The surface this nanobody covers is a largely greasy patch of helices on a PTS EIIA type-4 domain-containing protein from Mesoplasma lactucae. Leucines, valines and a methionine make up much of it, with glutamates and short stretches of loop alongside.

Target sequence: MSLKTMVSILVVSHSHDLAKSTVDLIKEMKNSDFILDYIGGDHDRRLGTNAIEIKNKIKEIDQGDGVIIVPDIGSSILNARAAINLLSAENGNDASEYIKVFNGPFLEGLLAMVVVNDENETVNSLMDVGLETVINWKK

Starting nanobody: QVQLQESGGGLVQAGGSLRLSCVASGRPVSFNISVWFRQAPGKERKFVAAIINEKAYYAESVKGRFTISRDNAKNTVHLQMNSLKPEDTAVYYCHSFSREDVRFYWGKGTQVTVSS

Folding the sequences together gives this model.
């Protein structure tokens, strides 16, 4: 018997209640034993401090298959990218190889990735799944 | 109000085929993600297949035997199940998400029983 790890998914929002409620809603569709977690909604008004909190959460939840960060809006994206840069500097590697920031539809992309994720997915393959939900609004 | 209704289940011998349908009733709704799950008695609910916009995804246990498809004109999602095995016996549930509504929709399930 072998224990297989899976890609972890981290919802990042500047609103705690939004992040928590999103995870609570989406986990009804979760069928595999991967980590689905969140961070957000904080009193910390400084960008660097938020990035440090995200970095620490990544280190907590990464099981060895990497992490996909699902941010709600632009400042969460910037904080997530800052966290990856901090982690790269700390580890002396390119953390963007195993930590990805999903910049597509917040709920729809998250749902798609949560449904499909299992021990056979990678950060790259799950990013492709999430990006399938991008809506072409001009058509 | 929108409701999902599954149909097409039943009793079939191993090696046979069934075609499940999941129809949204009420007002027209465009679904971006549709998912089939199944649950055997006393077991966890398991992912079977999903259609995410235009692309299909399958659990390894059904790949090559099952095909998910969508008929947008009829607001219907299908699951064609071929080469059925006794281990495919379960209640099959349809679940869908509409981005326009920002809502999840669940079906009530349809029983599939595969006898050896």
């Amino acid at each position: 018997m072998s224990l297989k790890t899976m890609v972890s998914i981290l919802v990042v929002s500047h609103s705690h209640d939004l992040a928590k409620s999103t995870v609570d809603l989406i986990k009804e569709m979760k069928n595999s034993d991967f980590i689905l977690d969140y961070i957000g909604g904080d009193h910390d008004r400084r960008l660097g401090t938020n990035a440090i909190e995200i970095k620490n959460k990544i280190k907590e939840i990464d099981q060895g298959d990497g992490v996909i960060i699902v941010p709600d809006i632009g400042s969460s994206i910037l904080n997530a990218r800052a966290a990856i840069n901090l982690l790269s500097a700390e580890n002396g590697n390119d953390a963007s190889e195993y930590i990805k920031v999903f910049n597509g539809p917040f709920l729809e992309g998250l749902l798609a990735m949560v449904v499909v994720n299992d021990e056979n997915e990678t950060v790259n393959s799950l990013m492709d799944v999430g990006l399938e939900t991008v809506i072409n609004w001009k058509k | 109000q929108v409701q999902l209704q599954e149909s097409g289940g039943g009793l079939v011998q191993a090696g046979g085929s069934l075609r499940l349908s999941c129809v949204a009733s009420g007002r027209p709704v465009s679904f971006n993600i549709s998912v089939w799950f199944r649950q055997a008695p006393g077991k966890e609910r398991k992912f079977v297949a999903a259609i995410i916009n235009e692309k299909a995804y399958y659990a390894e246990s059904v790949k090559g035997r099952f095909t998910i498809s969508r008929d947008n004109a009829k607001n219907t999602v299908h699951l064609q199940m071929n080469s059925l095995k006794p281990e495919d016996t379960a209640v099959y549930y349809c679940h869908s998400f509409s981005r326009e509504d920002v809502r999840f929709y669940w079906g009530k399930g349809t029983q599939v029983t595969v006898s050896s």

Residues are numbered sequentially along each chain, without an antibody numbering scheme. Every structure here is modeled, and every verdict on binding is a prediction drawn from the modeled interface, with nothing measured. Each round makes substitutions in the best design so far, the template, and is compared with it.

The first round changes the binder by S30I+V102Q, and the predicted outcome is an improvement. Position 30 in CDR1 has no lasting contact as serine or isoleucine. In CDR3, Val102 grazes the target's Leu107, while glutamine holds no steady contact. The contacts don't explain the gain, but this variant becomes the template.

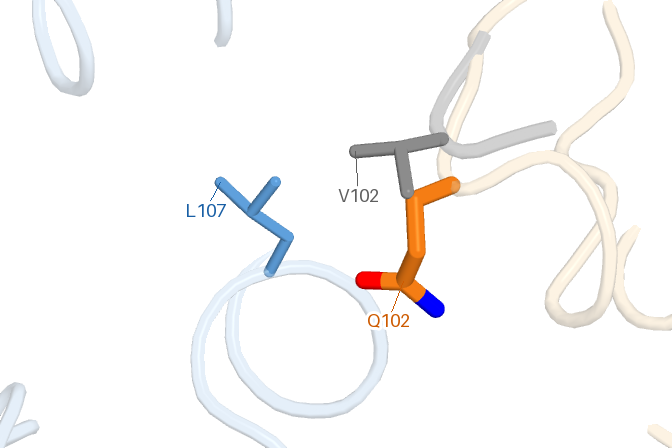
V102Q near the target's Leu107, with the old side chain gray, the new one orange and target residues blue. Dashes in these pictures mark polar contacts in a single prediction; some don't hold up in repeat predictions, and the text doesn't count them.

The predicted affinity of I52V+F97T comes out far behind the template's. The binder's Ile52, in CDR2, rests on the target's Ala112, and Phe97, in CDR3, lies against Leu107, Glu108 and Leu111. With both shortened, the model finds no reliable pose. Lost hydrophobic surface is a likely cause, though either substitution could be responsible.

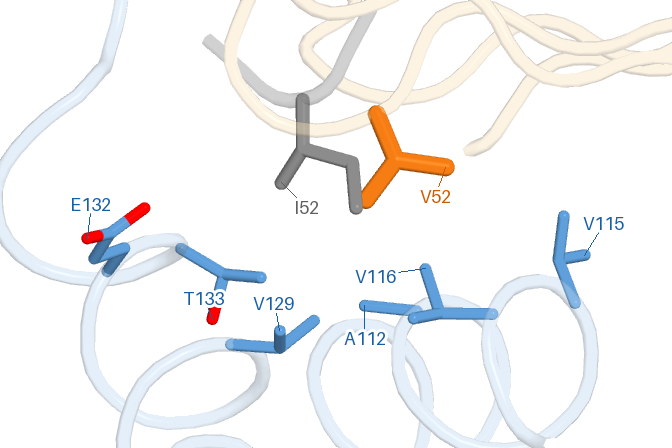
I52V, with target residues including Ala112, Val115 and Val116.

The modeled effect of I52A+N53Y is strongly detrimental. Alanine strips most of the side chain that meets the target's Ala112, while a bulky ring replaces Asn53, which hydrogen bonds to the backbone of the target's Glu132. Again the binder cannot be placed with confidence.

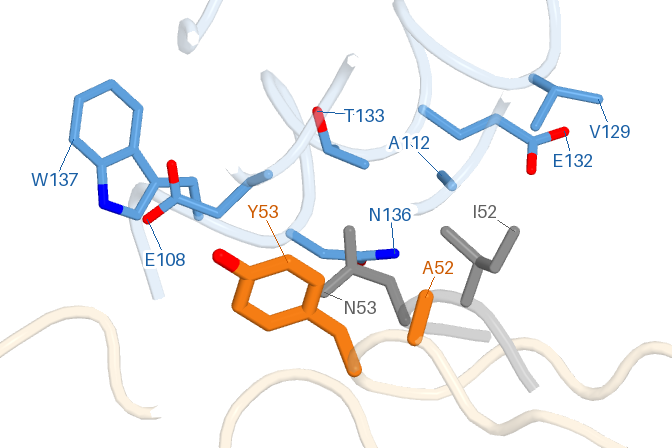
I52A+N53Y, with target residues including Ala112, Glu132 and Asn136.

Incorporating A50G+F97Y is expected to reduce affinity sharply. Ala50 in CDR2 only brushes the target's Val115, and glycine loses that touch. Tyr97 keeps the target's Glu108 and Leu111 but gives up Leu107. Its hydroxyl may suit this greasy spot poorly, or the glycine may loosen CDR2.

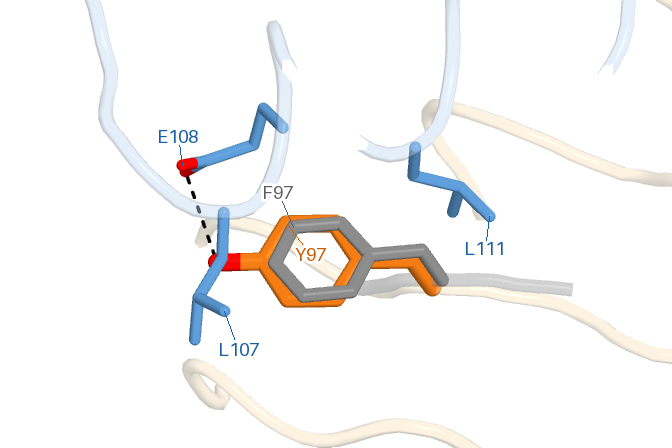
F97Y beside the target's Leu107, Glu108 and Leu111.

Next the binder receives I30S+E54R, and the predicted outcome is essentially no change. Neither position engages the target steadily before or after, which may be why a charge reversal in CDR2 passes quietly. The binder's Val35 does slip off the target's Met29. The template stays.

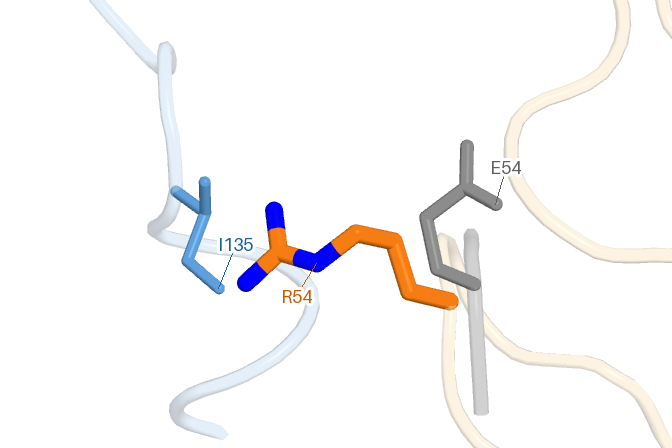
E54R and the target's Ile135.

Set against the template, I33M+Y57H comes out far behind in predicted affinity. Ile33 in CDR1 sits against the target's Glu108, Leu111 and Ala112, and Tyr57 in CDR2 covers Val116 and Val129. A flexible methionine and a smaller, more polar histidine may fit these surfaces less well, but there is no dependable pose to inspect.

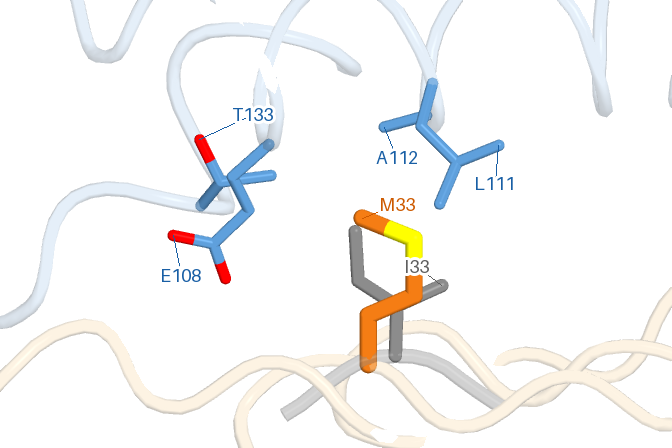
I33M with the target's Glu108, Leu111, Ala112 and Thr133.

The computed effect of F97L is very unfavorable. Leucine reaches the target's Leu107 but loses Glu108 and Leu111, and the binder shifts. Its framework Phe47 picks up the target's Met29, while His95 leaves Met29, Tyr57 leaves Val129 and Asn53 loses its hydrogen bond. Hydrophobicity alone seems insufficient at position 97, where the broad, flat ring may set the pose.

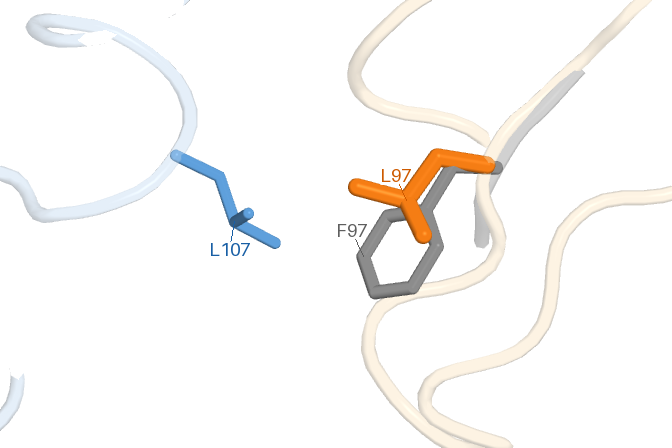
F97L near the target's Leu107, with the old binder laid onto the new pose.

Incorporating Y57N+H95M is predicted to lower affinity. Asn57 still meets the target's Val116 but no longer Val129. In CDR3, Met95 keeps the histidine's contact with the target's Met29 and adds Leu111. The binder's Phe104 also gains Met29, as Val35 loses it. The new contacts may not make up for the missing tyrosine ring.

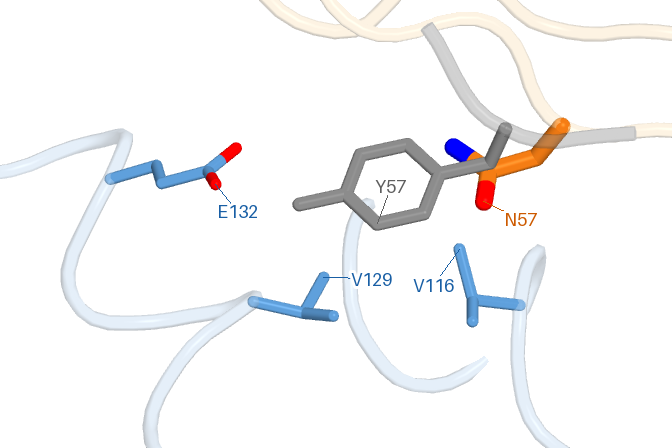
Y57N with the target's Val116, Val129 and Glu132.

The binder now takes R99I, and the predicted outcome is a steep decline. Arg99 in CDR3 forms a salt bridge with the target's Glu108. Isoleucine has neither the charge nor the reach for that, and the pose becomes uncertain, suggesting that the bridge helps anchor the binder.

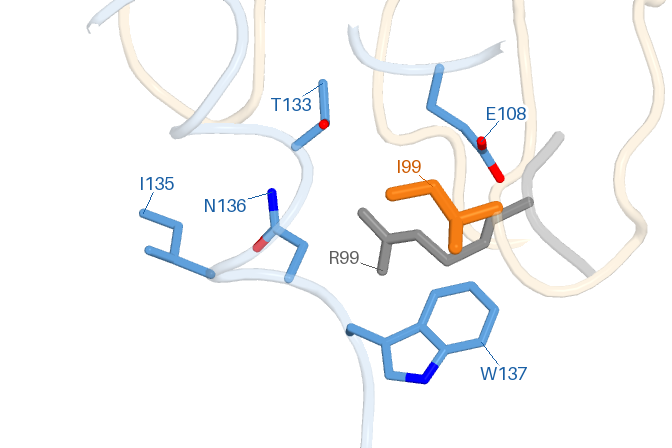
R99I, with target residues including Glu108, Asn136 and Trp137.

The modeled affinity of N53G comes out ahead. Asparagine's hydrogen bond to the backbone of the target's Glu132 disappears, and glycine makes no steady contact in its place, so the contacts don't account for the gain. Perhaps glycine lets CDR2 turn more comfortably, or relieves crowding. N53G joins the template.

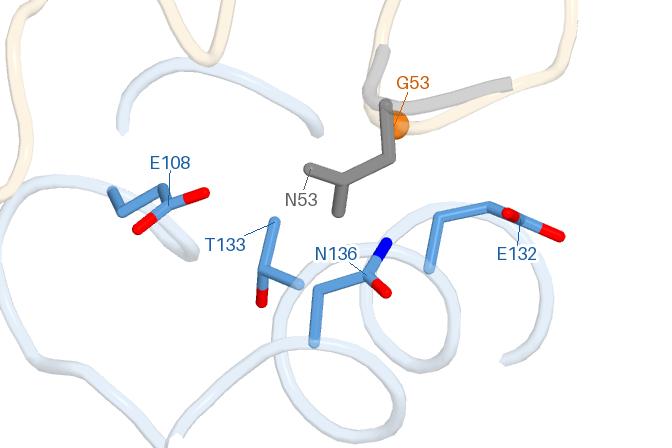
N53G with the target's Glu108, Glu132, Thr133 and Asn136.

The predicted effect of N32Q+G53L is severely detrimental. In CDR1, Gln32 skims the target's Glu108, as asparagine did, and also Trp137. Leu53 presses against the target's Glu108, Thr133, Asn136 and Trp137, but the pose moves. Although the binder's Ile52 gains Glu108, Ile33 leaves Ala112, Val35 leaves Val115 and His95 leaves Met29. The leucine may act as a wedge, gaining contacts locally at the expense of the hydrophobic center.

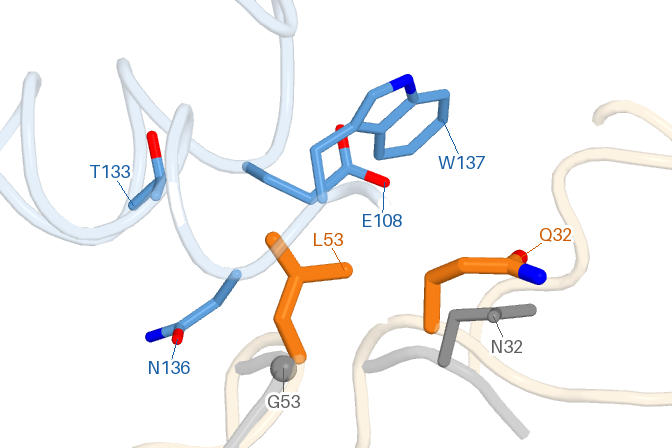
N32Q+G53L by the target's Glu108, Thr133, Asn136 and Trp137, with the old binder laid onto the new pose.

Incorporating F97N is expected to cut affinity heavily. The small, polar asparagine only grazes the target's Leu107, and the binder shifts again. Its Asn32 gains a hydrogen bond to the target's Glu108, Phe47 finds Met29 and Ile52 finds Leu111, but contacts with Ala112, Val115 and Val129 are lost. As with leucine, removing the ring appears to unseat the wider interface.

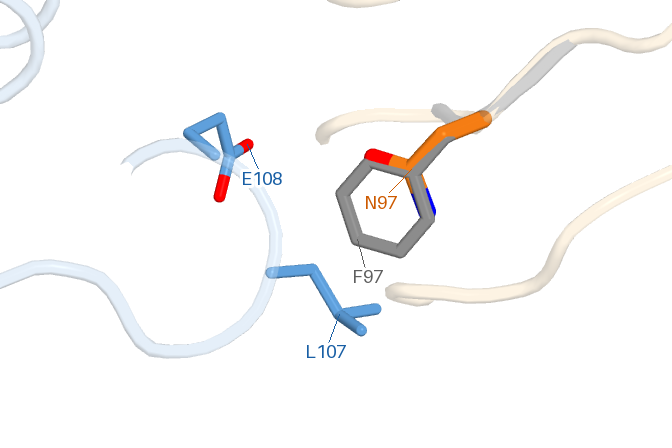
F97N near the target's Leu107 and Glu108, with the old binder laid onto the new pose.

With R103E made in the binder, the predicted outcome is about the same. Neither side chain holds on to the target, so this CDR3 position seems indifferent to the sign of its charge. The template keeps arginine.

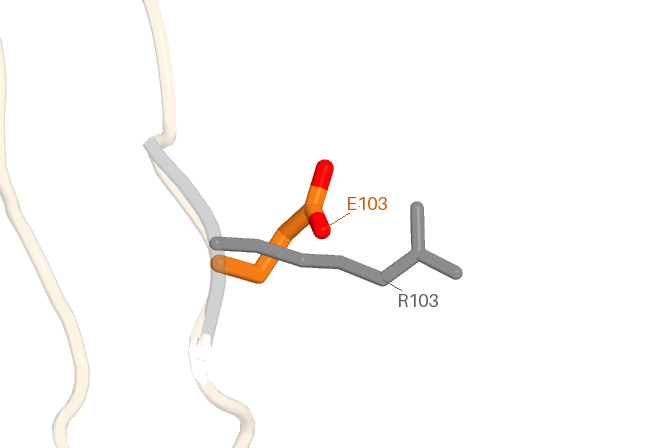
R103E, with no target residue close enough to draw.

The computed affinity of I33Q falls behind the template's. Glutamine retains isoleucine's contacts with the target's Leu111 and Ala112, and now hydrogen bonds to the backbone of Glu108. That bond probably fails to repay the cost of putting an amide on a nonpolar surface.

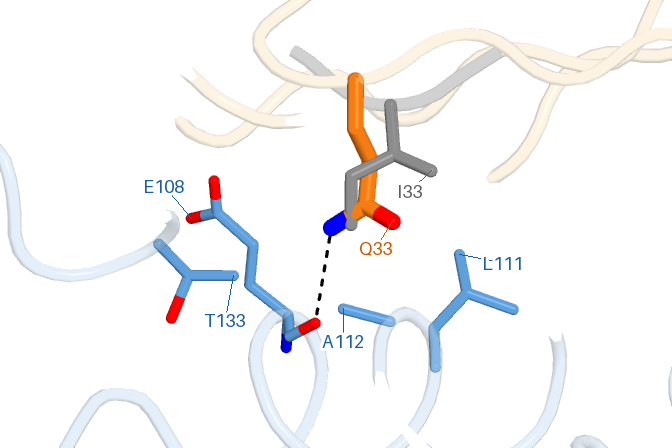
I33Q with the target's Glu108, Leu111, Ala112 and Thr133.

The modeled effect of I30S+Q102V, which undoes the first round, is unfavorable. Position 30 stays out of contact, and glutamine and valine at 102 both just brush the target's Leu107 here. The binder's Ile33 trades the target's Ala112 for Thr133, and Ile52 gains Glu132. Since I30S was harmless alongside E54R, Gln102 may be the more useful residue, though it is not tested alone.

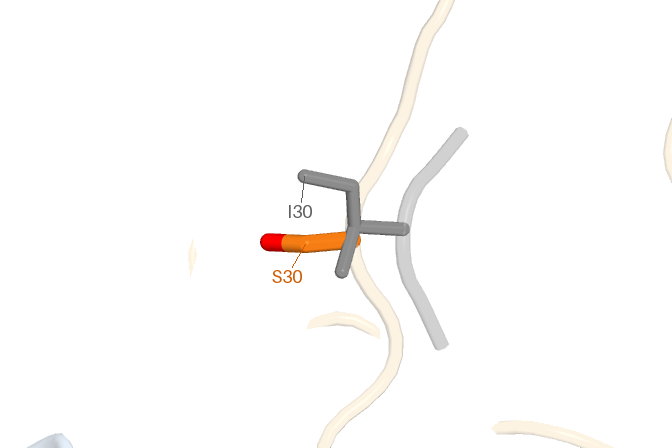
I30S, with no target residue near enough to draw.

Incorporating D101F+F104L, both in CDR3, is predicted to boost affinity. Position 101 has no lasting contact either way. Phe104 lies on the target's Leu25, Ile26 and Leu111, whereas leucine meets Leu25 and Met29. Leucine may fit that corner better, or dropping a negative charge may help near the target's glutamates. The pair enters the template together.

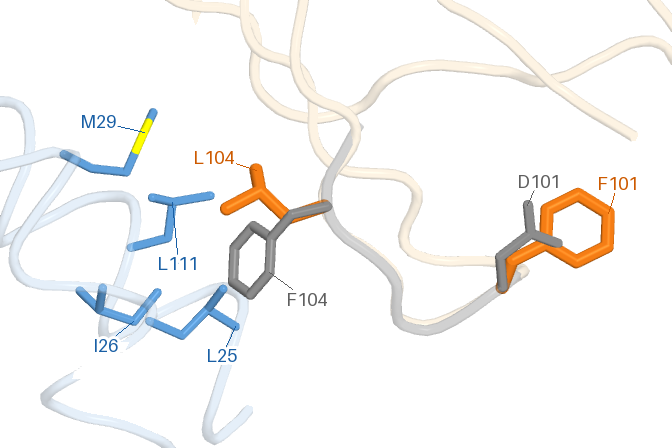
D101F+F104L with the target's Leu25, Ile26, Met29 and Leu111.

The binder is changed by F97Y+L104V, and the predicted outcome is a large decline. This time Tyr97 keeps phenylalanine's contacts with the target's Leu107, Glu108 and Leu111, while the shorter Val104 holds Met29 but loses Leu25. Both variants carrying Tyr97 fare badly, which casts suspicion on its hydroxyl without isolating it.

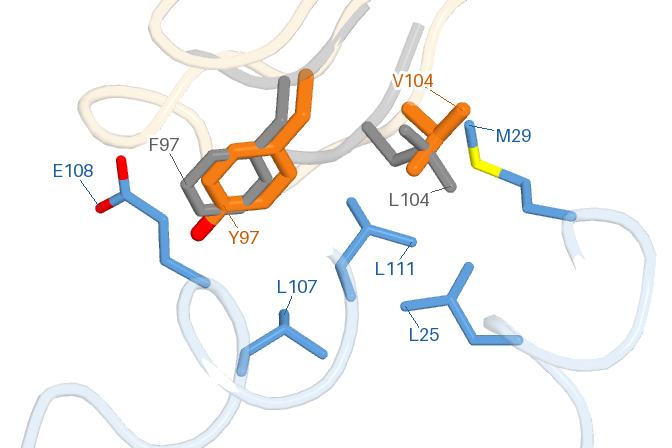
F97Y+L104V with the target's Leu25, Met29, Leu107, Glu108 and Leu111.

The best design carries S30I+N53G+D101F+V102Q+F104L. It has a confidently modeled interface and is predicted to bind far better than the starting nanobody.

Final sequence: QVQLQESGGGLVQAGGSLRLSCVASGRPVIFNISVWFRQAPGKERKFVAAIIGEKAYYAESVKGRFTISRDNAKNTVHLQMNSLKPEDTAVYYCHSFSREFQRLYWGKGTQVTVSS

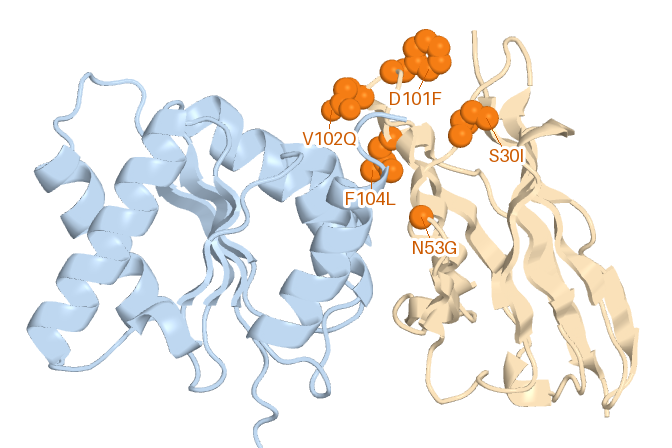
The final complex, with the target pale blue, the binder pale orange and side chains that differ from the start as orange spheres.

For this target, the predictions favor a close hydrophobic fit at the center. That means phenylalanine at binder position 97 over the target's Leu107, Glu108 and Leu111, and isoleucine at 33 against Glu108, Leu111 and Ala112. On evidence from paired substitutions, they also favor Ile52 on the target's Ala112, Tyr57 across Val116 and Val129, and Leu104 reaching Leu25 and Met29. The binder's Val35, Phe37, His95 and Trp106 complete the cover of Met29, and Phe47 meets Asn31 and Val115.

Positive charge appears to belong where it has a partner: the binder's Arg99 pairs with the target's Glu108, and in the final model Lys55 pairs with Glu132. Glycine is preferred at binder position 53, and Gln102 seems worth keeping, while 54 and 103 look tolerant. The predictions argue against replacing Phe97 or Arg99, shrinking the hydrophobic side chains, putting bulk at 53, or accepting a polar residue at 33 for the sake of a hydrogen bond.